Student: The target is the bacterial vacuolar H+-transporting two-sector ATPase F subunit: MKFFAIGDETMVAGFNLVGVDGIVVEGADDALEALDKALNSKDVGIVIVSERIASQIQERIEEYTFTHTFPLIIEVPDRTGPVEGRTSIRDLVRSAVGFNV

The starting minibinder is: SPEVREAERIVDALEEMIRNSGNMSPAERRKAIAAGIREFLEAYQEAVESGDPGAIEEFAALLERLMRLLQ

The predicted pose of the binder on its target:
Amino acid sequence: MKFFAIGDETMVAGFNLVGVDGIVVEGADDALEALDKALNSKDVGIVIVSERIASQIQERIEEYTFTHTFPLIIEVPDRTGPVEGRTSIRDLVRSAVGFNV
Amino acid sequence: SPEVREAERIVDALEEMIRNSGNMSPAERRKAIAAGIREFLEAYQEAVESGDPGAIEEFAALLERLMRLLQ
């Protein structure tokens, strides 16, 4: 079985580092498409969705979870969300190399 | 690294829970597995923030172990 990531660029890039495929999405429409692709994949047993994106497609996730056991849909904190106590990967790179954005 | 040790404890706990889950309903078992996977993934996200390549490599090994447990 495999994992599949749906979220922002930072989240997907982070999971790509360990061989987890993913799709970068910005809102509900592309998130629904990415979710459908992941759920129709034979090899995917775990779908990782950022909490920000999941909140925008919550009804579809709930509908799916009510009718299906697998794949599991796991919601994780969005690294670019309103929780500002943590530094994103992009910010770490920016700080380390002195980029001014 | 603290993130890798936390992740290893999470995978160990998942293995023990799966081994001992005969008394759990299927729904309870799935919820416990999902919660453990979420905690593992959060620990991974923290390791990526740290920028430690050794931690990321150790997480890849733990992820492979986790995938085997869930088969």

Tutor: Every structure and outcome here is a computed prediction, with no binding measurements behind it.

Student: M67, on the binder's third helix, rests against target F3. Would the M67A variant bind more weakly than the starting design, or more strongly?

Tutor: More strongly, the prediction says, so it becomes the running best. A67 only grazes target M1 and F3, but binder L66 now meets F3, L70 reaches target I46, and R38 hydrogen-bonds to the target's E75 backbone. A smaller side chain may let its neighbours settle in.

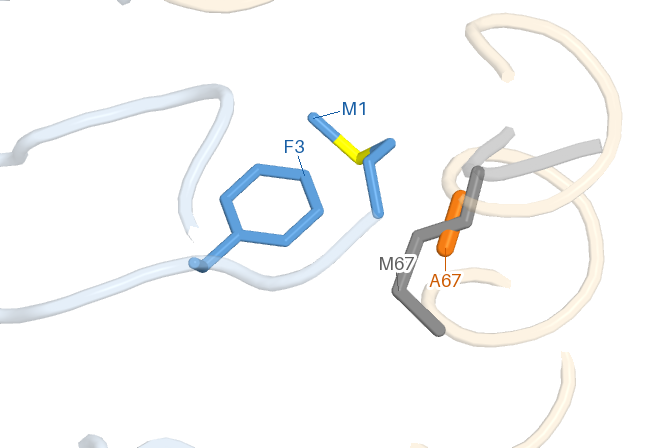
M67A, with the old side chain in gray, the new one in orange, and target M1 and F3 in blue. Each close-up shows one of several predicted models, with close polar atoms joined by dashes; the text counts only contacts that most of the models share.

Student: On the second helix, binder I37 touches target I46 and I74. Would I regret ordering I37V?

Tutor: No, predicted binding improves, and I37V joins the running best. The pose shifts, leaving valine in light contact with target F3, I46 and I74. Isoleucine may be a little too bulky here.

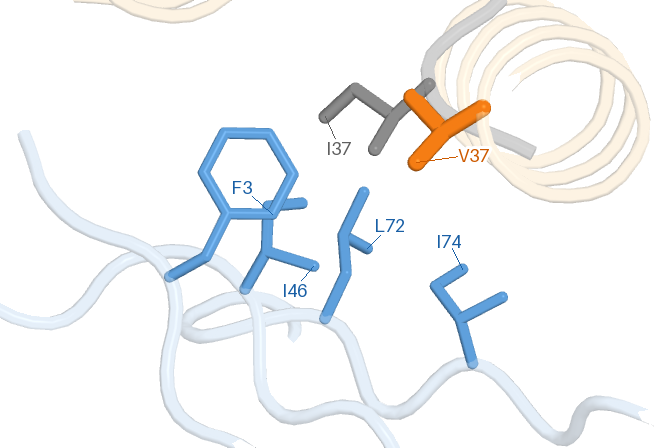
I37V beside target F3, I46, L72 and I74.

Student: Binder A67 skims target M1 and F3. Does restoring methionine with A67M strengthen or weaken the complex?

Tutor: It greatly weakens the modelled complex, so alanine stays. Methionine presses on F3 again, as does binder V37, but its bulk probably keeps the helix from seating well.

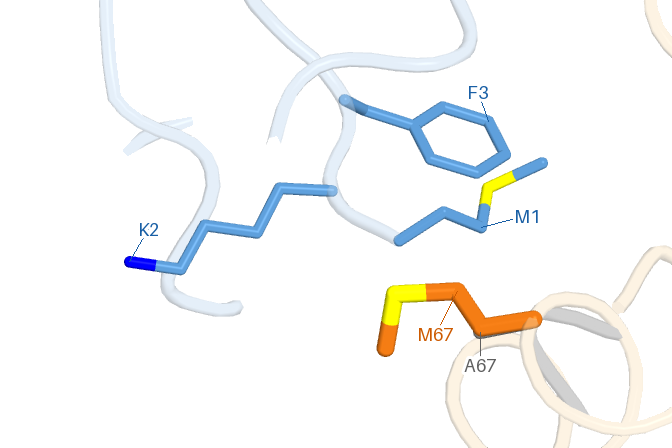
A67M near target M1, K2 and F3, with the old binder laid onto the new pose.

Student: Binder Y44 lies against target G14, F15 and V18 and hydrogen-bonds to the G14 backbone. With Y44H, does the binder hold on any differently?

Tutor: Yes, it is predicted to lose much of its hold. Histidine keeps the same partners and hydrogen bond, so those contacts don't explain the drop. The pose shifts, with binder I56 gaining target L17 and binder L70 losing target I46. Perhaps a smaller, more polar ring suits this hydrophobic patch poorly.

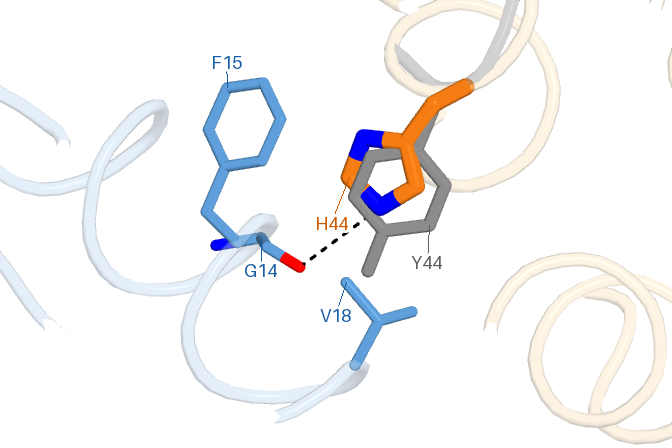
Y44H with target G14, F15 and V18, the old binder overlaid on the new pose.

Student: Binder R30, on the second helix, contacts target T69 and L72. Rate R30E as positive, negative or null for affinity.

Tutor: Strongly negative, by the prediction. The binder shifts, and glutamate keeps only L72. Reversing the charge may be unfavourable against this acidic target.

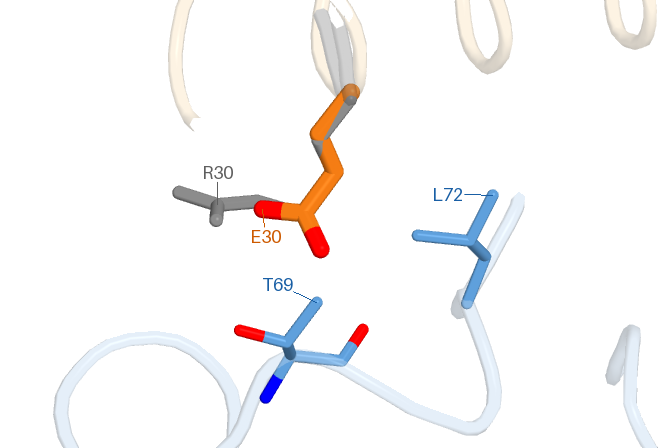
R30E beside target T69 and L72.

Student: Binder L41, midway along that helix, sits among target F15, I48, I74 and V76. Estimate whether L41E improves, impairs or maintains binding.

Tutor: It is expected to impair binding severely. The binder takes a different pose, where glutamate touches target K2 and F3 and hydrogen-bonds to the F3 backbone. Burying a charge in the original hydrophobic pocket is probably too costly.

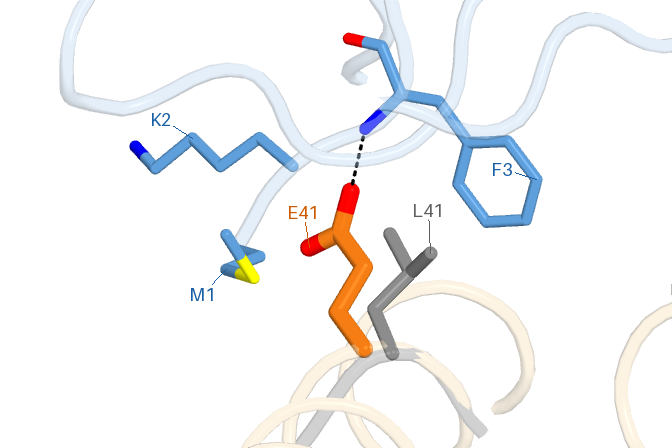
L41E with target M1, K2 and F3, the old binder overlaid on the new pose.

Student: On the third helix, binder L63 touches target F3 and V18. Would L63F bind more weakly than the running best, or more strongly?

Tutor: More strongly in the model, and it is carried forward with M67A and I37V. Phenylalanine keeps both partners and adds target F15 and V20, so the ring seems to fill this hydrophobic patch better. Binder I56 also gains target L17, while binder L70 leaves target I46.

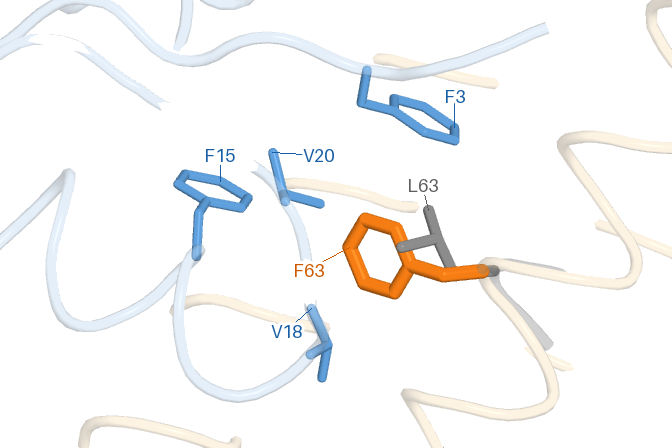
L63F among target F3, F15, V18 and V20.

Student: Binder I33, on the second helix, just brushes target L72. Is I33L something I'd regret ordering?

Tutor: Not really; predicted binding is about the same, and the running best stays. Leucine brushes L72 just as lightly, though binder L70 regains target I46. So marginal a contact probably cares little about branching.

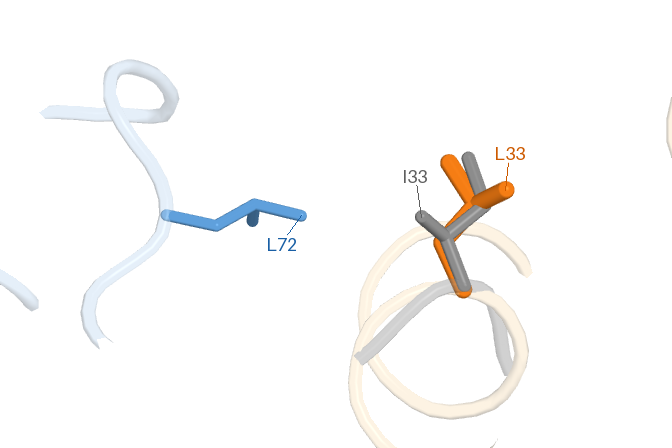
I33L near target L72, the old binder overlaid on the new pose.

Student: Binder E49, late in the second helix, forms a salt bridge with target R79. Does E49A strengthen or weaken the complex?

Tutor: Neither, as modelled, so E49 stays. Alanine has no lasting contact, and as the pose shifts, binder V48 meets target G14 while binder Q45 leaves R79. The bridge may be worth little because water competes for both charges.

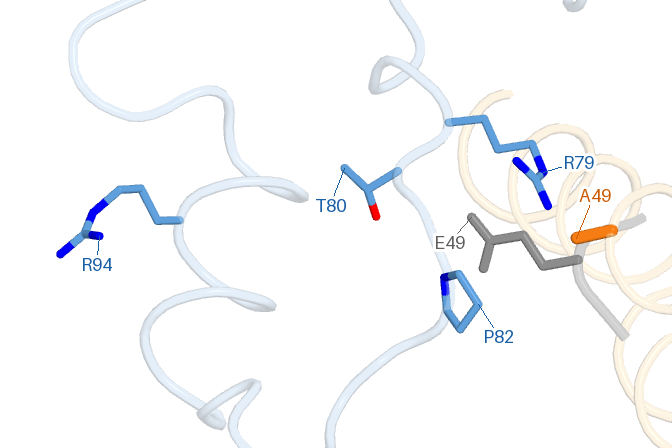
E49A with target R79, T80, P82 and R94.

Student: Binder A34, on the same helix, grazes target L72 and I74. If we swap in A34I, does the hold change?

Tutor: Not really; the computed hold is much as before, and A34 stays. Isoleucine rests on L72, and binder V37 replaces L41 against I74. Binder Q45 loses its hydrogen bond to target P77, and binder L70 leaves target M1, so gains and losses may cancel.

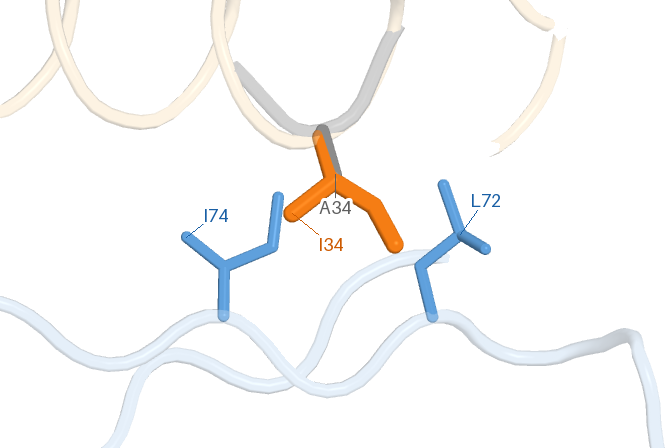
A34I beside target L72 and I74, the old binder overlaid on the new pose.

Student: Back to binder R30, against target T69 and L72. Is R30N positive, negative or null for affinity?

Tutor: Null is the prediction, so R30 remains. Asparagine keeps only L72. Binder I33, A34 and V37 close on target L72 or I74, while L41 leaves I74 and R38 loses its salt bridge to target E51. Since asparagine and glutamate both give up T69, glutamate's penalty more likely comes from its charge.

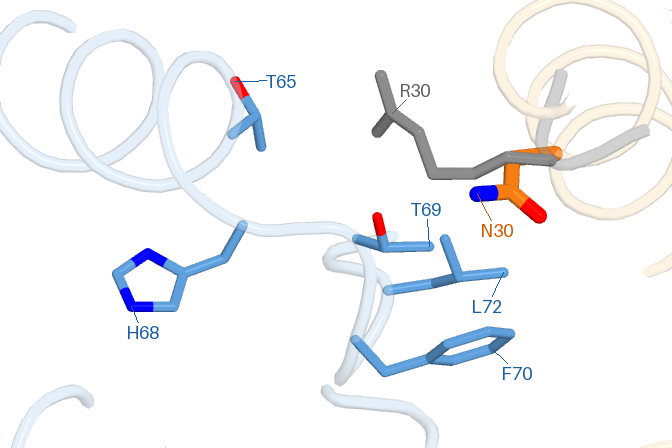
R30N with target T65, H68, T69, F70 and L72.

Student: Binder Q45, on the second helix, touches target V76 and R79 and hydrogen-bonds to the P77 backbone. Does Q45D improve, impair or maintain binding?

Tutor: It badly impairs predicted binding. The pose shifts, and aspartate finds no stable partner. It is shorter and lacks glutamine's hydrogen-bond donor, and either difference could matter.

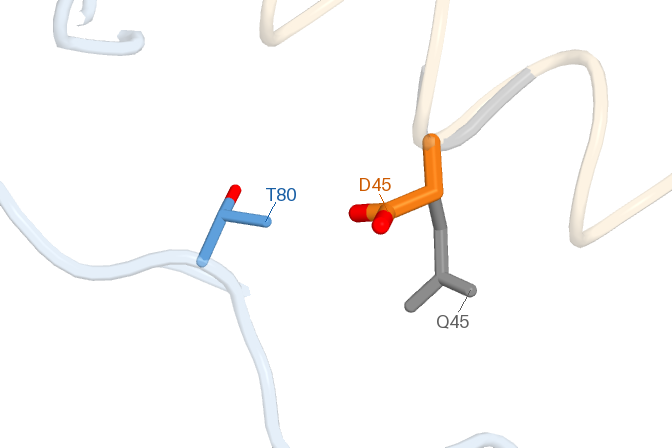
Q45D near target T80, the old binder overlaid on the new pose.

Student: Binder Y44 still covers target G14, F15 and V18, bonding to the G14 backbone. Would Y44L bind more weakly than the running best, or more strongly?

Tutor: Far more weakly, the model suggests. Leucine keeps F15 and V18 but loses G14 and the hydrogen bond, and the pose shifts. Taken with histidine, this suggests the site needs tyrosine's combination of a large ring and a far-reaching donor.

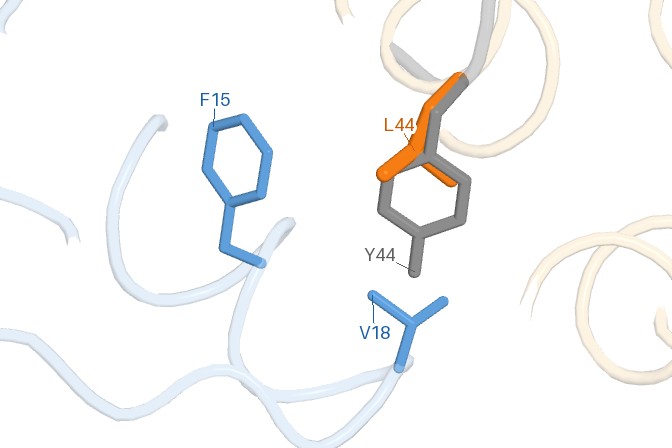
Y44L beside target F15 and V18, the old binder overlaid on the new pose.

Student: Would I regret ordering L41G, which removes the binder side chain lying among target F15, I48, I74 and V76?

Tutor: Probably; computed binding gets much worse. Glycine scarcely reaches V76, the pose shifts, and binder R38 loses target E51 and I74. The binder's first helix picks up target I89 and V93, but brings its R9 near the like-charged target R90. Glycine likely leaves the pocket empty and may loosen the second helix.

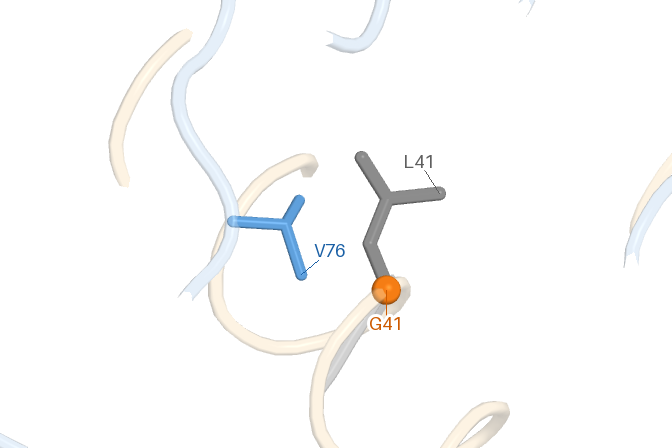
L41G near target V76, the old binder overlaid on the new pose.

Student: Binder A34 has only its light contact with target L72 and I74. Does A34Y strengthen or weaken the complex?

Tutor: It is predicted to do neither, and isn't kept. Tyrosine lies on I74 and hydrogen-bonds to the target's E75 backbone, while binder V37 again replaces L41 against I74. As with isoleucine, extra bulk seems only to trade contacts.

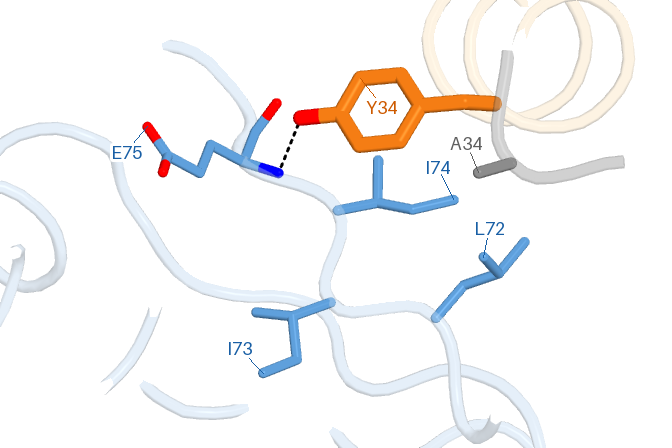
A34Y along target L72, I73, I74 and E75.

Student: Binder A67 now rests against target M1. With A67W, does the binder hold on any differently?

Tutor: Yes, its modelled hold is far weaker. Tryptophan touches target M1, F3 and G45 and hydrogen-bonds to the M1 backbone, but binder L70 loses M1. As with methionine, bulk here probably costs more in fit than it gains in contact.

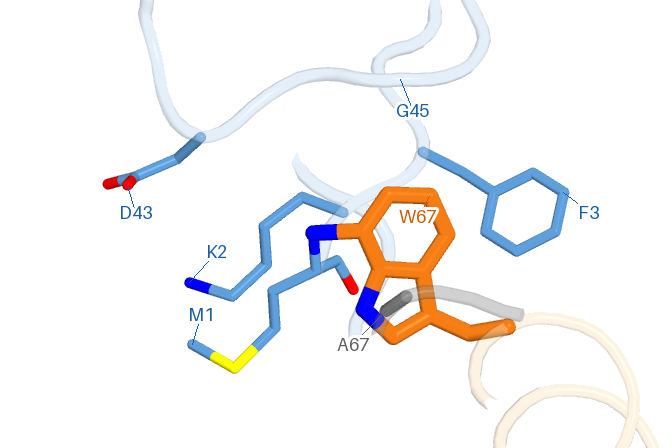
A67W with target M1, K2, F3, D43 and G45.

Student: Binder V37 now leans on target I46. Rate V37T as positive, negative or null for affinity.

Tutor: Null, as computed, so valine stays. Threonine touches target I46 and I74, while binder R30 loses target L72. Threonine is shaped much like valine, suggesting that size matters more here than polarity.

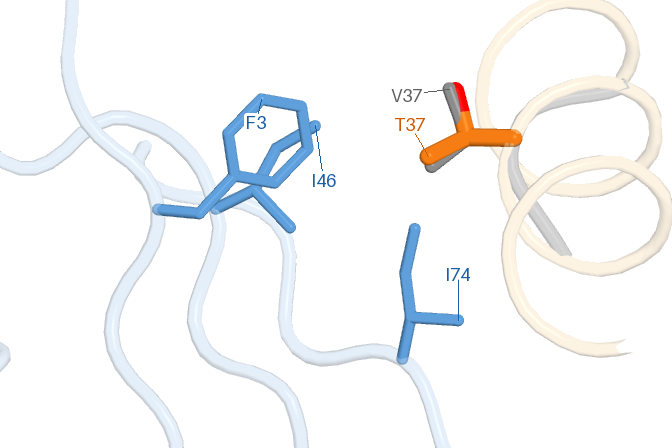
V37T near target F3, I46 and I74, the old binder overlaid on the new pose.

Student: Binder V48, on the second helix, skims target G14. Estimate whether V48L improves, impairs or maintains binding.

Tutor: It is expected to maintain binding, leaving the running best unchanged. Leucine sits more fully on G14, but binder E49 no longer lies against target R79, which may offset that.

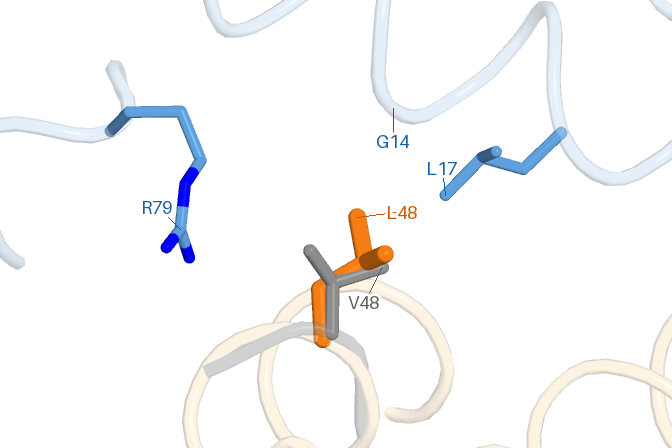
V48L with target G14, L17 and R79, the old binder overlaid on the new pose.

Student: Q71, in the binder's terminal loop, hardly reaches target M1. Would Q71V bind more weakly than the running best, or more strongly?

Tutor: More weakly, according to the prediction. Valine's contact with M1 is just as faint. The pose shifts, binder R30 hydrogen-bonds to the target's T69 backbone, and binder Q45 leaves target R79. These contacts don't clearly explain the loss.

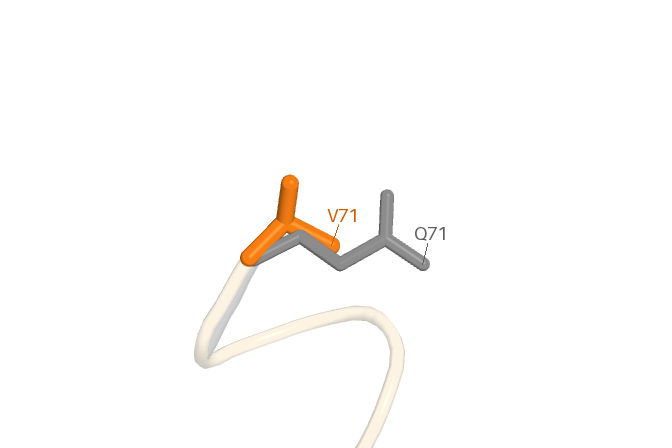
Q71V, with the old binder overlaid on the new pose and no target residue close enough to draw.

Student: Which design is best overall?

Tutor: The one carrying M67A, I37V and L63F, which has a confidently modelled interface and is predicted to bind far better than the start: SPEVREAERIVDALEEMIRNSGNMSPAERRKAIAAGVREFLEAYQEAVESGDPGAIEEFAALFERLARLLQ

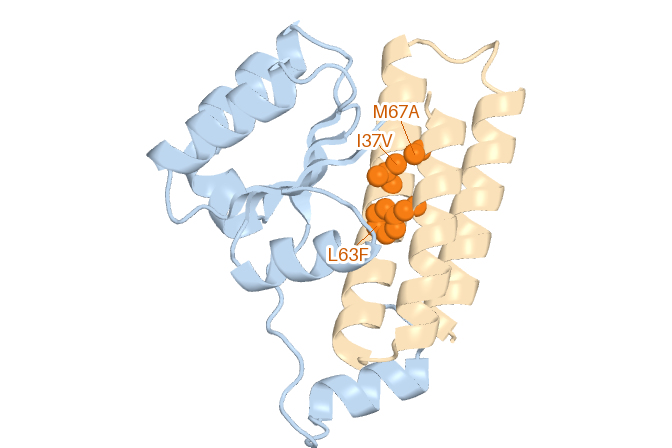
The final complex, with the target pale blue, the binder pale orange, and side chains that differ from the start as orange spheres.

Student: So what does this target want from a binder?

Tutor: The predictions favor two helices covering its hydrophobic face. Binder position 41 needs a hydrophobic side chain such as leucine among target F15, I48, I74 and V76, and phenylalanine at 63 spans target F3, F15, V18 and V20. Tyrosine at 44 and glutamine at 45 combine packing with hydrogen bonds to the target backbone at G14 and P77. Smaller residues are favored at binder 67 (alanine) and 37 (valine or threonine), while 33, 34, 48 and 49 tolerate the mutations tried.

The predictions argue against negative charge at binder 30, 41 or 45, glycine at 41, histidine or leucine at 44, bulk at 67 and, for less clear reasons, valine at 71.